How do you cover a greasy patch of protein without stranding the polar groups around it? That is the problem at this site on a DUF551 domain-containing protein from Klebsiella pneumoniae. Its strands and loops mix valines and isoleucines with hydroxyls and charges, and a 93-residue helical minibinder has to accommodate them all.

Target sequence: MLAAAPHDNPALNSLQSVDSVAGKWIPVSEQMPEVGDIVLTAIGCGVTVGETECTATGFRFFTSVISGRELPATHWMPLPAAPQEVK

Starting binder: SRRRRRRRRLRRLFRDFFRSSGQEEYADKIADILAGGEDGDDIPEEVLESAESYLTSIIEILRSENPDDDEFGEEIEDLEDMLDMLREYRRRR

All structures and binding effects here are computed, not measured. Each mutant is built on, and compared with, the best design so far: the baseline. Substitutions are always in the binder.

## Mutant 1: position 64

Problem: Ser64, in the third helix, has no stable contact with the target. If we change Ser64 to Glu, do we lose affinity?

Solution: No, predicted affinity is kept, and the baseline stays. The glutamate finds no partner either. A salt bridge between binder Glu75 and target Arg69 disappears at no apparent cost.

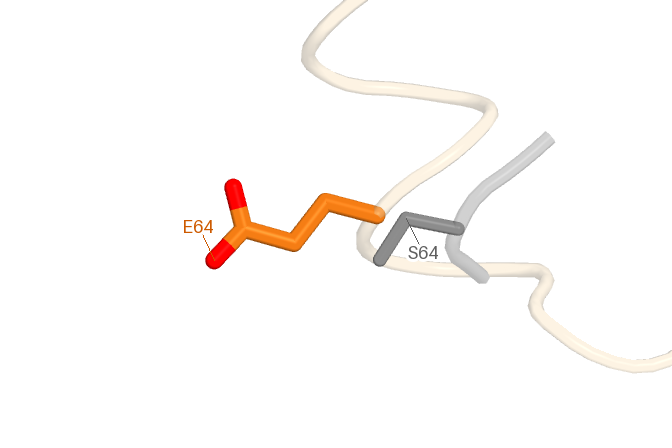
Ser64 to Glu, with the old side chain gray and the new one orange; target residues, blue in these close-ups, are too distant to appear. Each close-up shows one of several predicted models, with close polar atoms joined by dashes; the text counts only contacts that most of the models share.

## Mutant 2: positions 12 and 79

Problem: Arg12, in the first helix, forms a salt bridge with target Glu51. Leu79, in the fourth, rests against target Ile66. Are Arg12 to Lys and Leu79 to Glu likely to hurt the interaction?

Solution: Yes, predicted binding suffers badly, and both are dropped. No reliable pose emerges to inspect. Lysine keeps the charge, so an acid beside greasy Ile66 is the likelier culprit, though neither is tested alone.

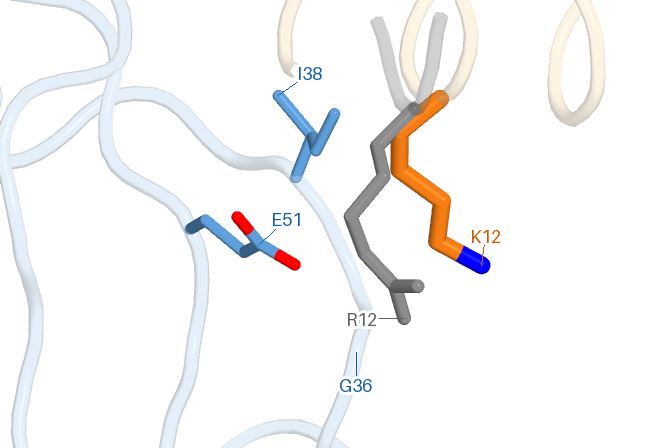
Arg12 to Lys, with target Gly36, Ile38 and Glu51.

## Mutant 3: position 17

Problem: Phe17, in the first helix, leans on target Ala82. Is Phe17 to Tyr neutral for binding?

Solution: No, it's predicted to be beneficial, and Tyr17 enters the baseline. The ring now lies against both Ala81 and Ala82 of the target loop. Slightly broader coverage may explain the gain.

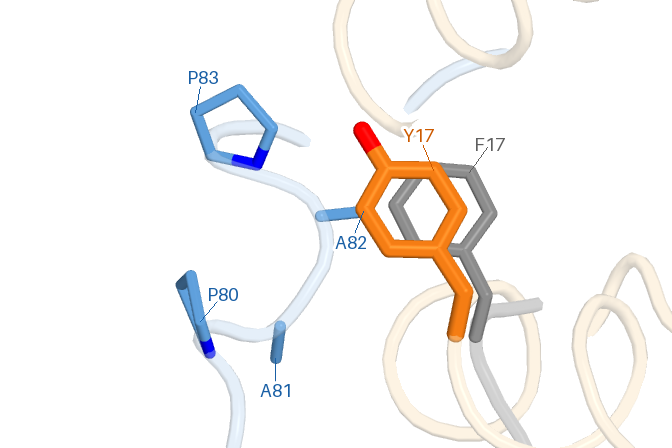
Phe17 to Tyr, with target Pro80, Ala81, Ala82 and Pro83.

## Mutant 4: positions 61 and 72

Problem: Ile61, in the third helix, touches target Leu40. Phe72, in a loop, spreads across target Ile43, Gly46, Val47, Thr48 and Arg69. Do Ile61 to His and Phe72 to Ile help or hurt?

Solution: They hurt greatly in the prediction and are discarded. His61 still meets Leu40, and binder Ser20 gains a hydrogen bond to target Ala82's backbone, but Ile72 only grazes Val47 and Thr48. Losing the broad ring probably matters, and the more polar histidine may add to the cost.

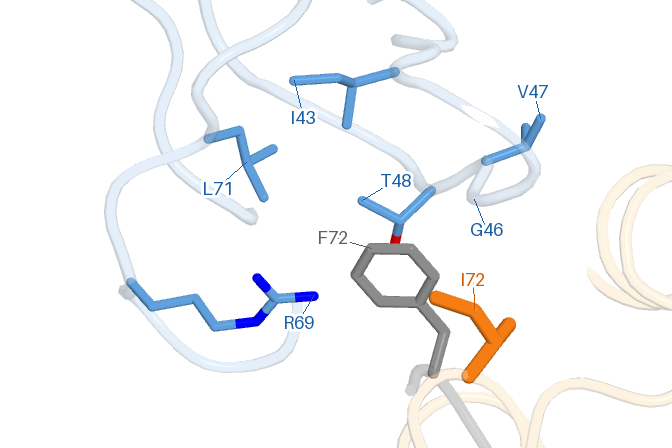
Phe72 to Ile, with target Ile43, Gly46, Val47, Thr48, Arg69 and Leu71.

## Mutant 5: positions 9 and 46

Problem: Arg9, in the first helix, hydrogen-bonds to the backbone of target Val65 and Ile66. Glu46 just brushes the target's tail. If we make Arg9 to Gln and Glu46 to Gln, do we lose affinity?

Solution: Yes, predicted affinity falls, so the baseline stands. Gln9 still touches Val65 but trades those hydrogen bonds for one to target Ser64's backbone, while Gln46 has no lasting contact. The lost reach and charge at position 9 seem the likelier cause.

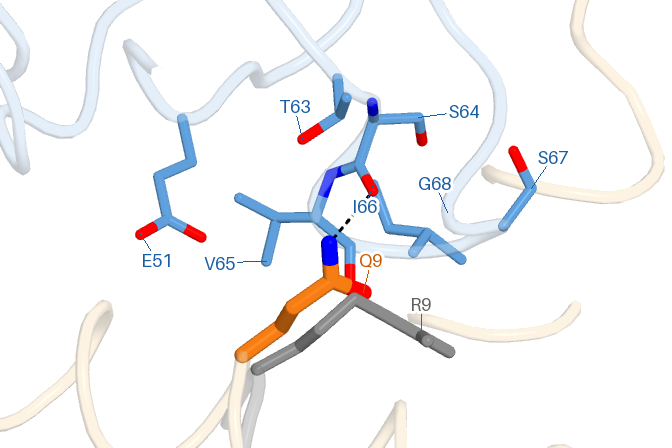
Arg9 to Gln, with target Glu51 and the stretch from Thr63 to Gly68.

## Mutant 6: positions 13 and 61

Problem: Leu13, in the first helix, sits against target Val65, and Ile61 against target Leu40. Should we expect Leu13 to Lys and Ile61 to Thr to weaken the interaction?

Solution: Yes, the predicted loss is large, and neither is kept. Both new residues retain those neighbors, but the pose shifts. Binder Arg9 loses its backbone hydrogen bonds, while binder Arg6 settles against target Ile66. Putting polar groups into two greasy contacts plausibly unseats the binder.

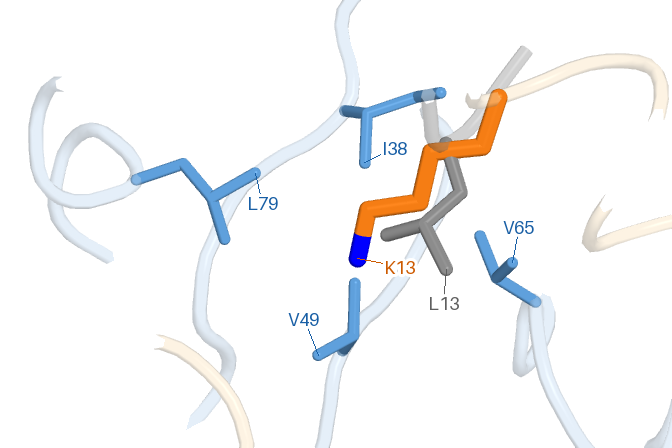
Leu13 to Lys, with target Ile38, Val49, Val65 and Leu79.

## Mutant 7: position 64 again

Problem: Binder Ser64 still has no regular partner. With Tyr17 in place, is Ser64 to Glu a neutral change?

Solution: Yes, it's predicted to be neutral, and the baseline is unchanged. Glu64 again stays clear of the target, which probably explains the indifference.

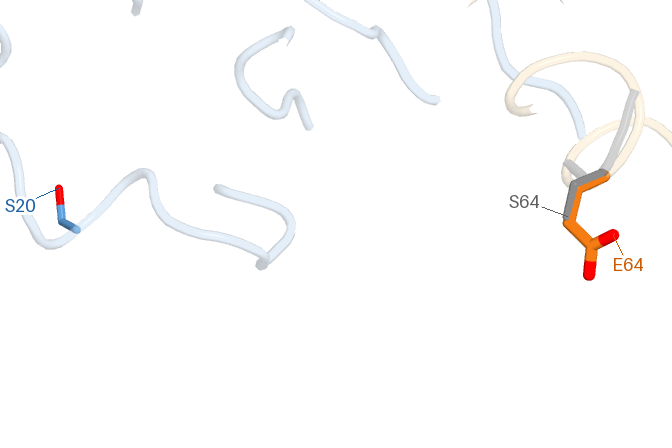
Ser64 to Glu, with target Ser20.

## Mutant 8: positions 65 and 72

Problem: Glu65, in the third helix, lies against target Val47, which is also part of the patch under binder Phe72. Do Glu65 to Ile and Phe72 to Met help or hurt?

Solution: They hurt predicted binding severely and are left behind. Ile65 adds contact with target Leu15, but Met72 covers only target Val47 and Thr48. As in mutant 4, the smaller footprint suggests that a greasy chain cannot stand in for the flat ring.

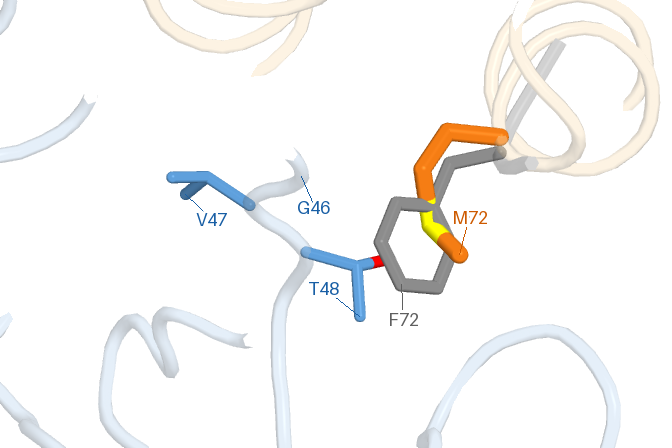
Phe72 to Met, with target Gly46, Val47 and Thr48, and the old binder laid onto the new pose.

## Mutant 9: positions 9 and 65

Problem: Arg9 holds the backbone of target Val65 and Ile66, and Glu65 touches target Val47. If we make Arg9 to Lys and Glu65 to Gly, does affinity drop?

Solution: No, predicted affinity rises, and both join the baseline. Lys9 forms salt bridges with target Glu51 and Glu53 and a hydrogen bond with target Thr63. Binder Arg6 takes over bonding to Ile66's backbone, and Gly65 only skims the target. Better charge pairing could be responsible, as could removing an acid from beside Val47.

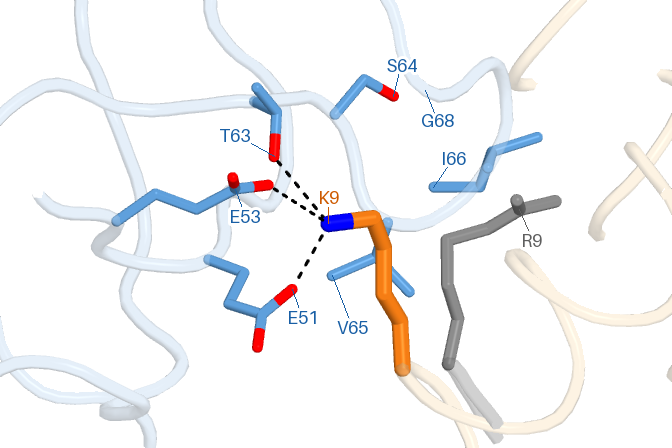
Arg9 to Lys, with target Glu51, Glu53, Thr63, Ser64, Val65, Ile66 and Gly68.

## Mutant 10: positions 16 and 75

Problem: Asp16, in the first helix, grazes target Ile38. Glu75, in the fourth, hydrogen-bonds to target Thr48, Ser64 and Ser67 and pairs with target Arg69. Are Asp16 to Glu and Glu75 to Lys likely to do harm?

Solution: Yes, predicted binding is far weaker, and both are dropped. There is no trustworthy pose, but the charge reversal is the natural suspect. Lysine's charged amine cannot accept hydrogen bonds from those hydroxyls and should repel Arg69.

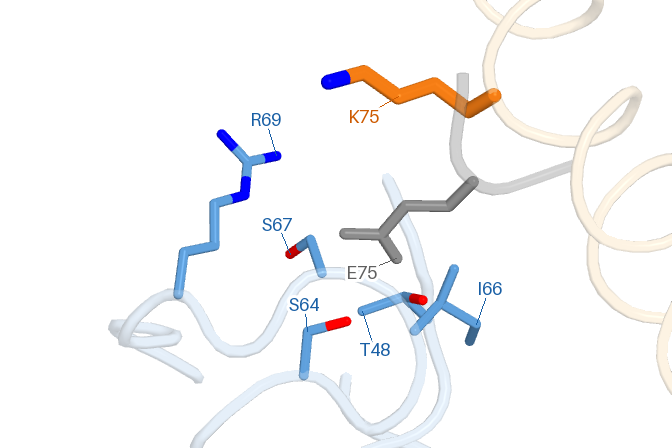
Glu75 to Lys, laid onto the earlier design's pose, with target Thr48, Ser64, Ile66, Ser67 and Arg69.

## Mutant 11: position 75

Problem: Glu75 engages that same cluster of target hydroxyls, along with target Arg69. Is Glu75 to Asp neutral?

Solution: Yes, predicted binding is about level, and Glu75 stays. The shorter acid keeps its hydrogen bonds to target Thr48 and Ser64 but lets go of Ser67 and Arg69. The retained bonds appear to be the important ones.

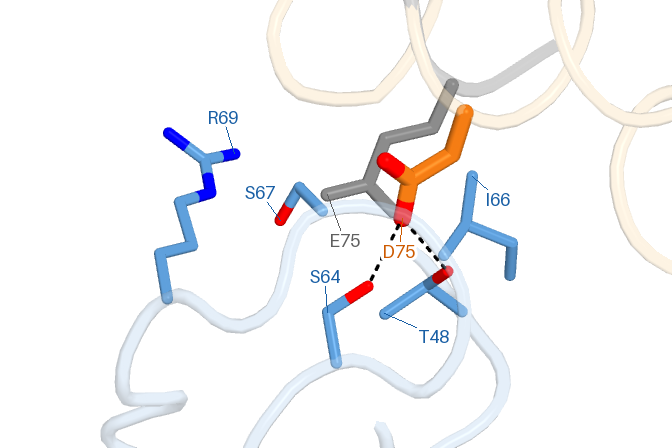
Glu75 to Asp, with target Thr48, Ser64, Ile66, Ser67 and Arg69.

## Mutant 12: positions 13 and 79

Problem: Leu13 now rests on target Ile38, and binder Leu79 on target Ile66. Do Leu13 to Met and Leu79 to Tyr help or hurt?

Solution: They help predicted binding and become part of the baseline. Met13 keeps Ile38, while Tyr79 spans target Val49 and Ile66. Binder Asp16 also gains a hydrogen bond to Ile38's backbone. The ring's wider coverage is a plausible reason, although methionine may contribute.

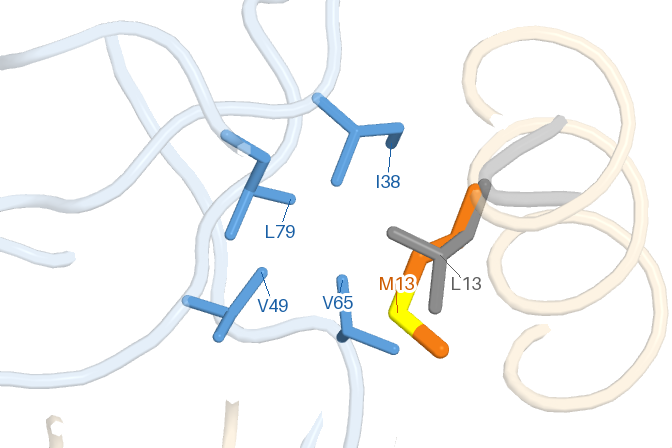
Leu13 to Met, with target Ile38, Val49, Val65 and Leu79.

## Mutant 13: positions 53 and 57

Problem: Ser53 and Ser57, in the third helix, make no consistent target contact. If we make Ser53 to Met and Ser57 to Asp, do we lose affinity?

Solution: No, predicted affinity holds, and the baseline stays. Neither new side chain engages the target. Binder Asp16 loses its hydrogen bond to target Ile38, apparently without consequence.

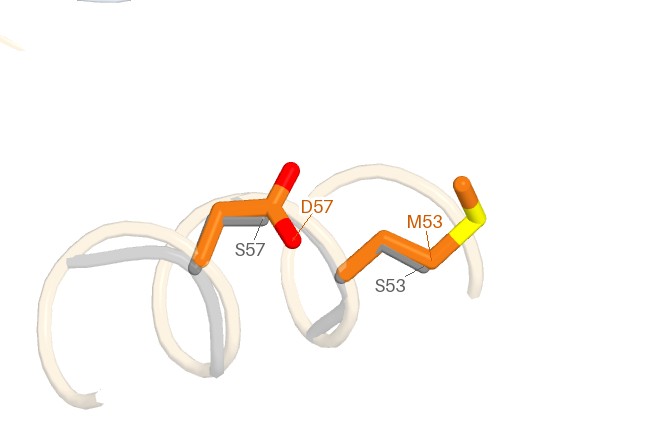
Ser53 to Met and Ser57 to Asp, with no target residue near enough to draw.

## Mutant 14: positions 6 and 58

Problem: Arg6, in the first helix, lies against target Ile66. Ile58, in the third, lightly touches target Val49 and Leu79. Will Arg6 to Trp and Ile58 to Ser hurt the interaction?

Solution: Yes, a steep decline is predicted, and neither is kept. Trp6 touches Ile66 and bonds to its backbone, Ser58 loses contact, and binder Leu10 leaves target Val65. These modest changes don't readily explain so large a drop. Serine might also weaken the binder's own packing.

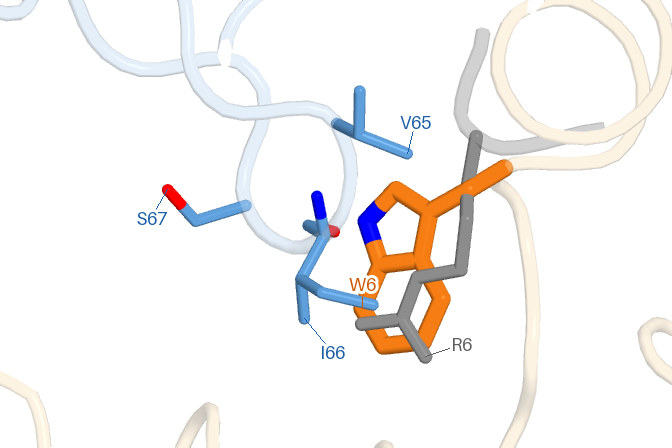
Arg6 to Trp, with target Val65, Ile66 and Ser67.

## Mutant 15: positions 46 and 64

Problem: Glu46 has no stable target contact, and binder Ser64 just brushes target Ser14. Are Glu46 to Ser and Ser64 to Glu neutral together?

Solution: Yes, they're predicted to be neutral, so the baseline stands. Ser46 stays free and Glu64 only grazes Ser14, suggesting that both are peripheral.

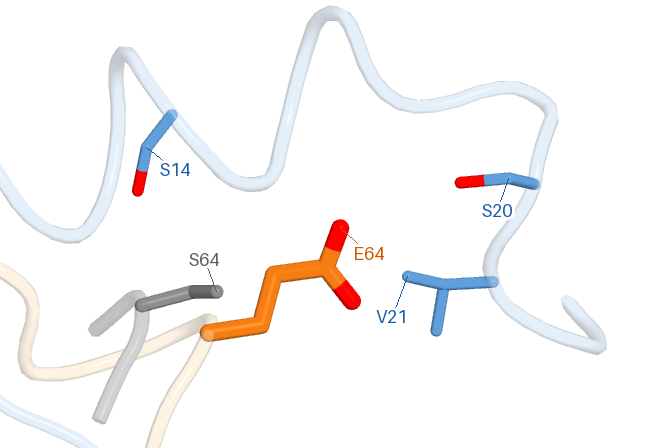
Ser64 to Glu, with target Ser14, Ser20 and Val21.

## Mutant 16: positions 9 and 82

Problem: Lys9 pairs with target Glu51, Glu53 and Thr63, while Met82 makes glancing contact with target Ile66. Do Lys9 to Asn and Met82 to Phe help or hurt?

Solution: They hurt predicted binding and are discarded. Phe82 sits more firmly on Ile66, but Asn9 touches target Ile38 and Val65 and gives up the salt bridges and hydrogen bond. Together with mutant 5, this suggests that position 9 needs a long, positive side chain.

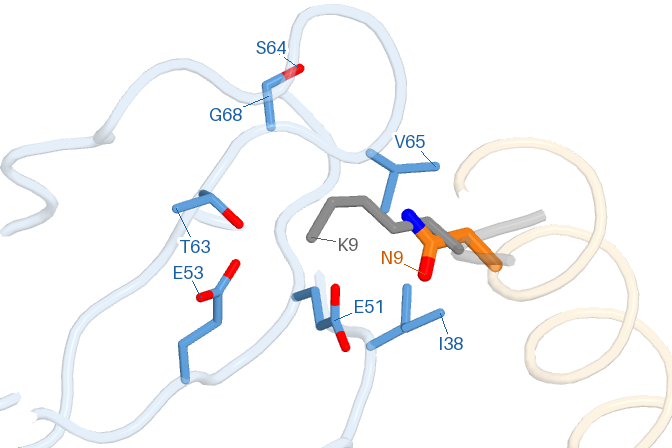
Lys9 to Asn, with target Ile38, Glu51, Glu53, Thr63, Ser64, Val65 and Gly68.

## Mutant 17: positions 6 and 75

Problem: Arg6 rests on target Ile66, and Glu75 bonds to target Thr48, Ser64 and Ser67. If we make Arg6 to Trp and Glu75 to Val, do we lose affinity?

Solution: Yes, predicted affinity falls sharply, and both are dropped. Trp6 still meets Ile66, but Val75 only skims Thr48, and binder Lys9 loses target Glu53 and Thr63. Stranding the hydroxyls is probably costly, though Trp6, also present in mutant 14, may share the blame.

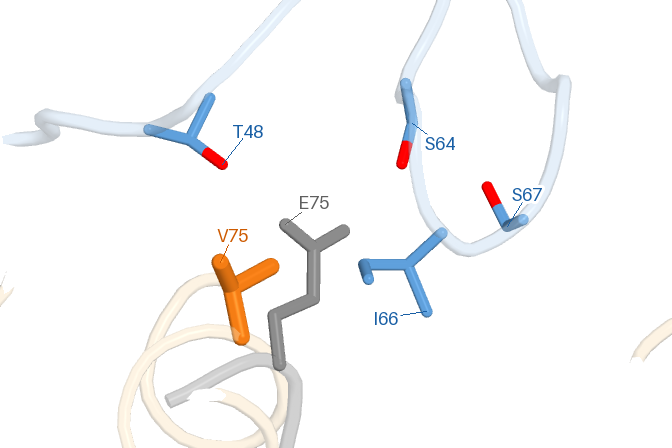
Glu75 to Val, with target Thr48, Ser64, Ile66 and Ser67.

## The resulting design

The best design is mutant 12, which carries Arg9 to Lys, Leu13 to Met, Phe17 to Tyr, Glu65 to Gly and Leu79 to Tyr. It is predicted to bind far better than the starting design, with a confidently modelled interface.

Final binder: SRRRRRRRKLRRMFRDYFRSSGQEEYADKIADILAGGEDGDDIPEEVLESAESYLTSIIEILRSGNPDDDEFGEEIEDYEDMLDMLREYRRRR

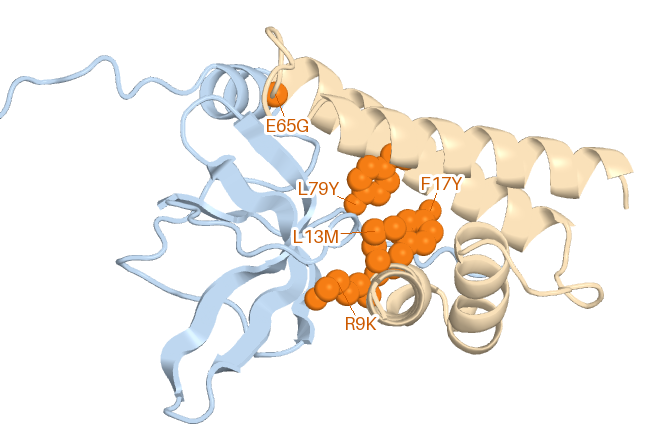
The final complex, with the target pale blue, the binder pale orange and side chains that differ from the start as orange spheres.

## What this target wants

The predictions favor broad rings on the target's nonpolar surfaces: Phe72 over the patch from target Ile43 to Thr48, Tyr79 across target Val49 and Ile66, and Tyr17 along target Ala81 and Ala82. They also favor nonpolar side chains at binder position 13, against target Ile38, and position 61, against target Leu40.

Two polar anchors complete the predicted interface. Position 9 suits a long positive residue, with lysine pairing with target Glu51 and Glu53 while binder Arg12 also holds Glu51. Position 75 suits an acid, Glu or Asp, facing target Thr48 and Ser64. Binder positions 46, 53, 57 and 64 tolerate the changes tried.

The predictions argue against removing the ring at 72, the acid at 75 or the positive charge at 9, and against Lys13, Glu79, Trp6 or a polar residue at 61. Each of these warnings comes from paired substitutions, so the individual blame remains an inference.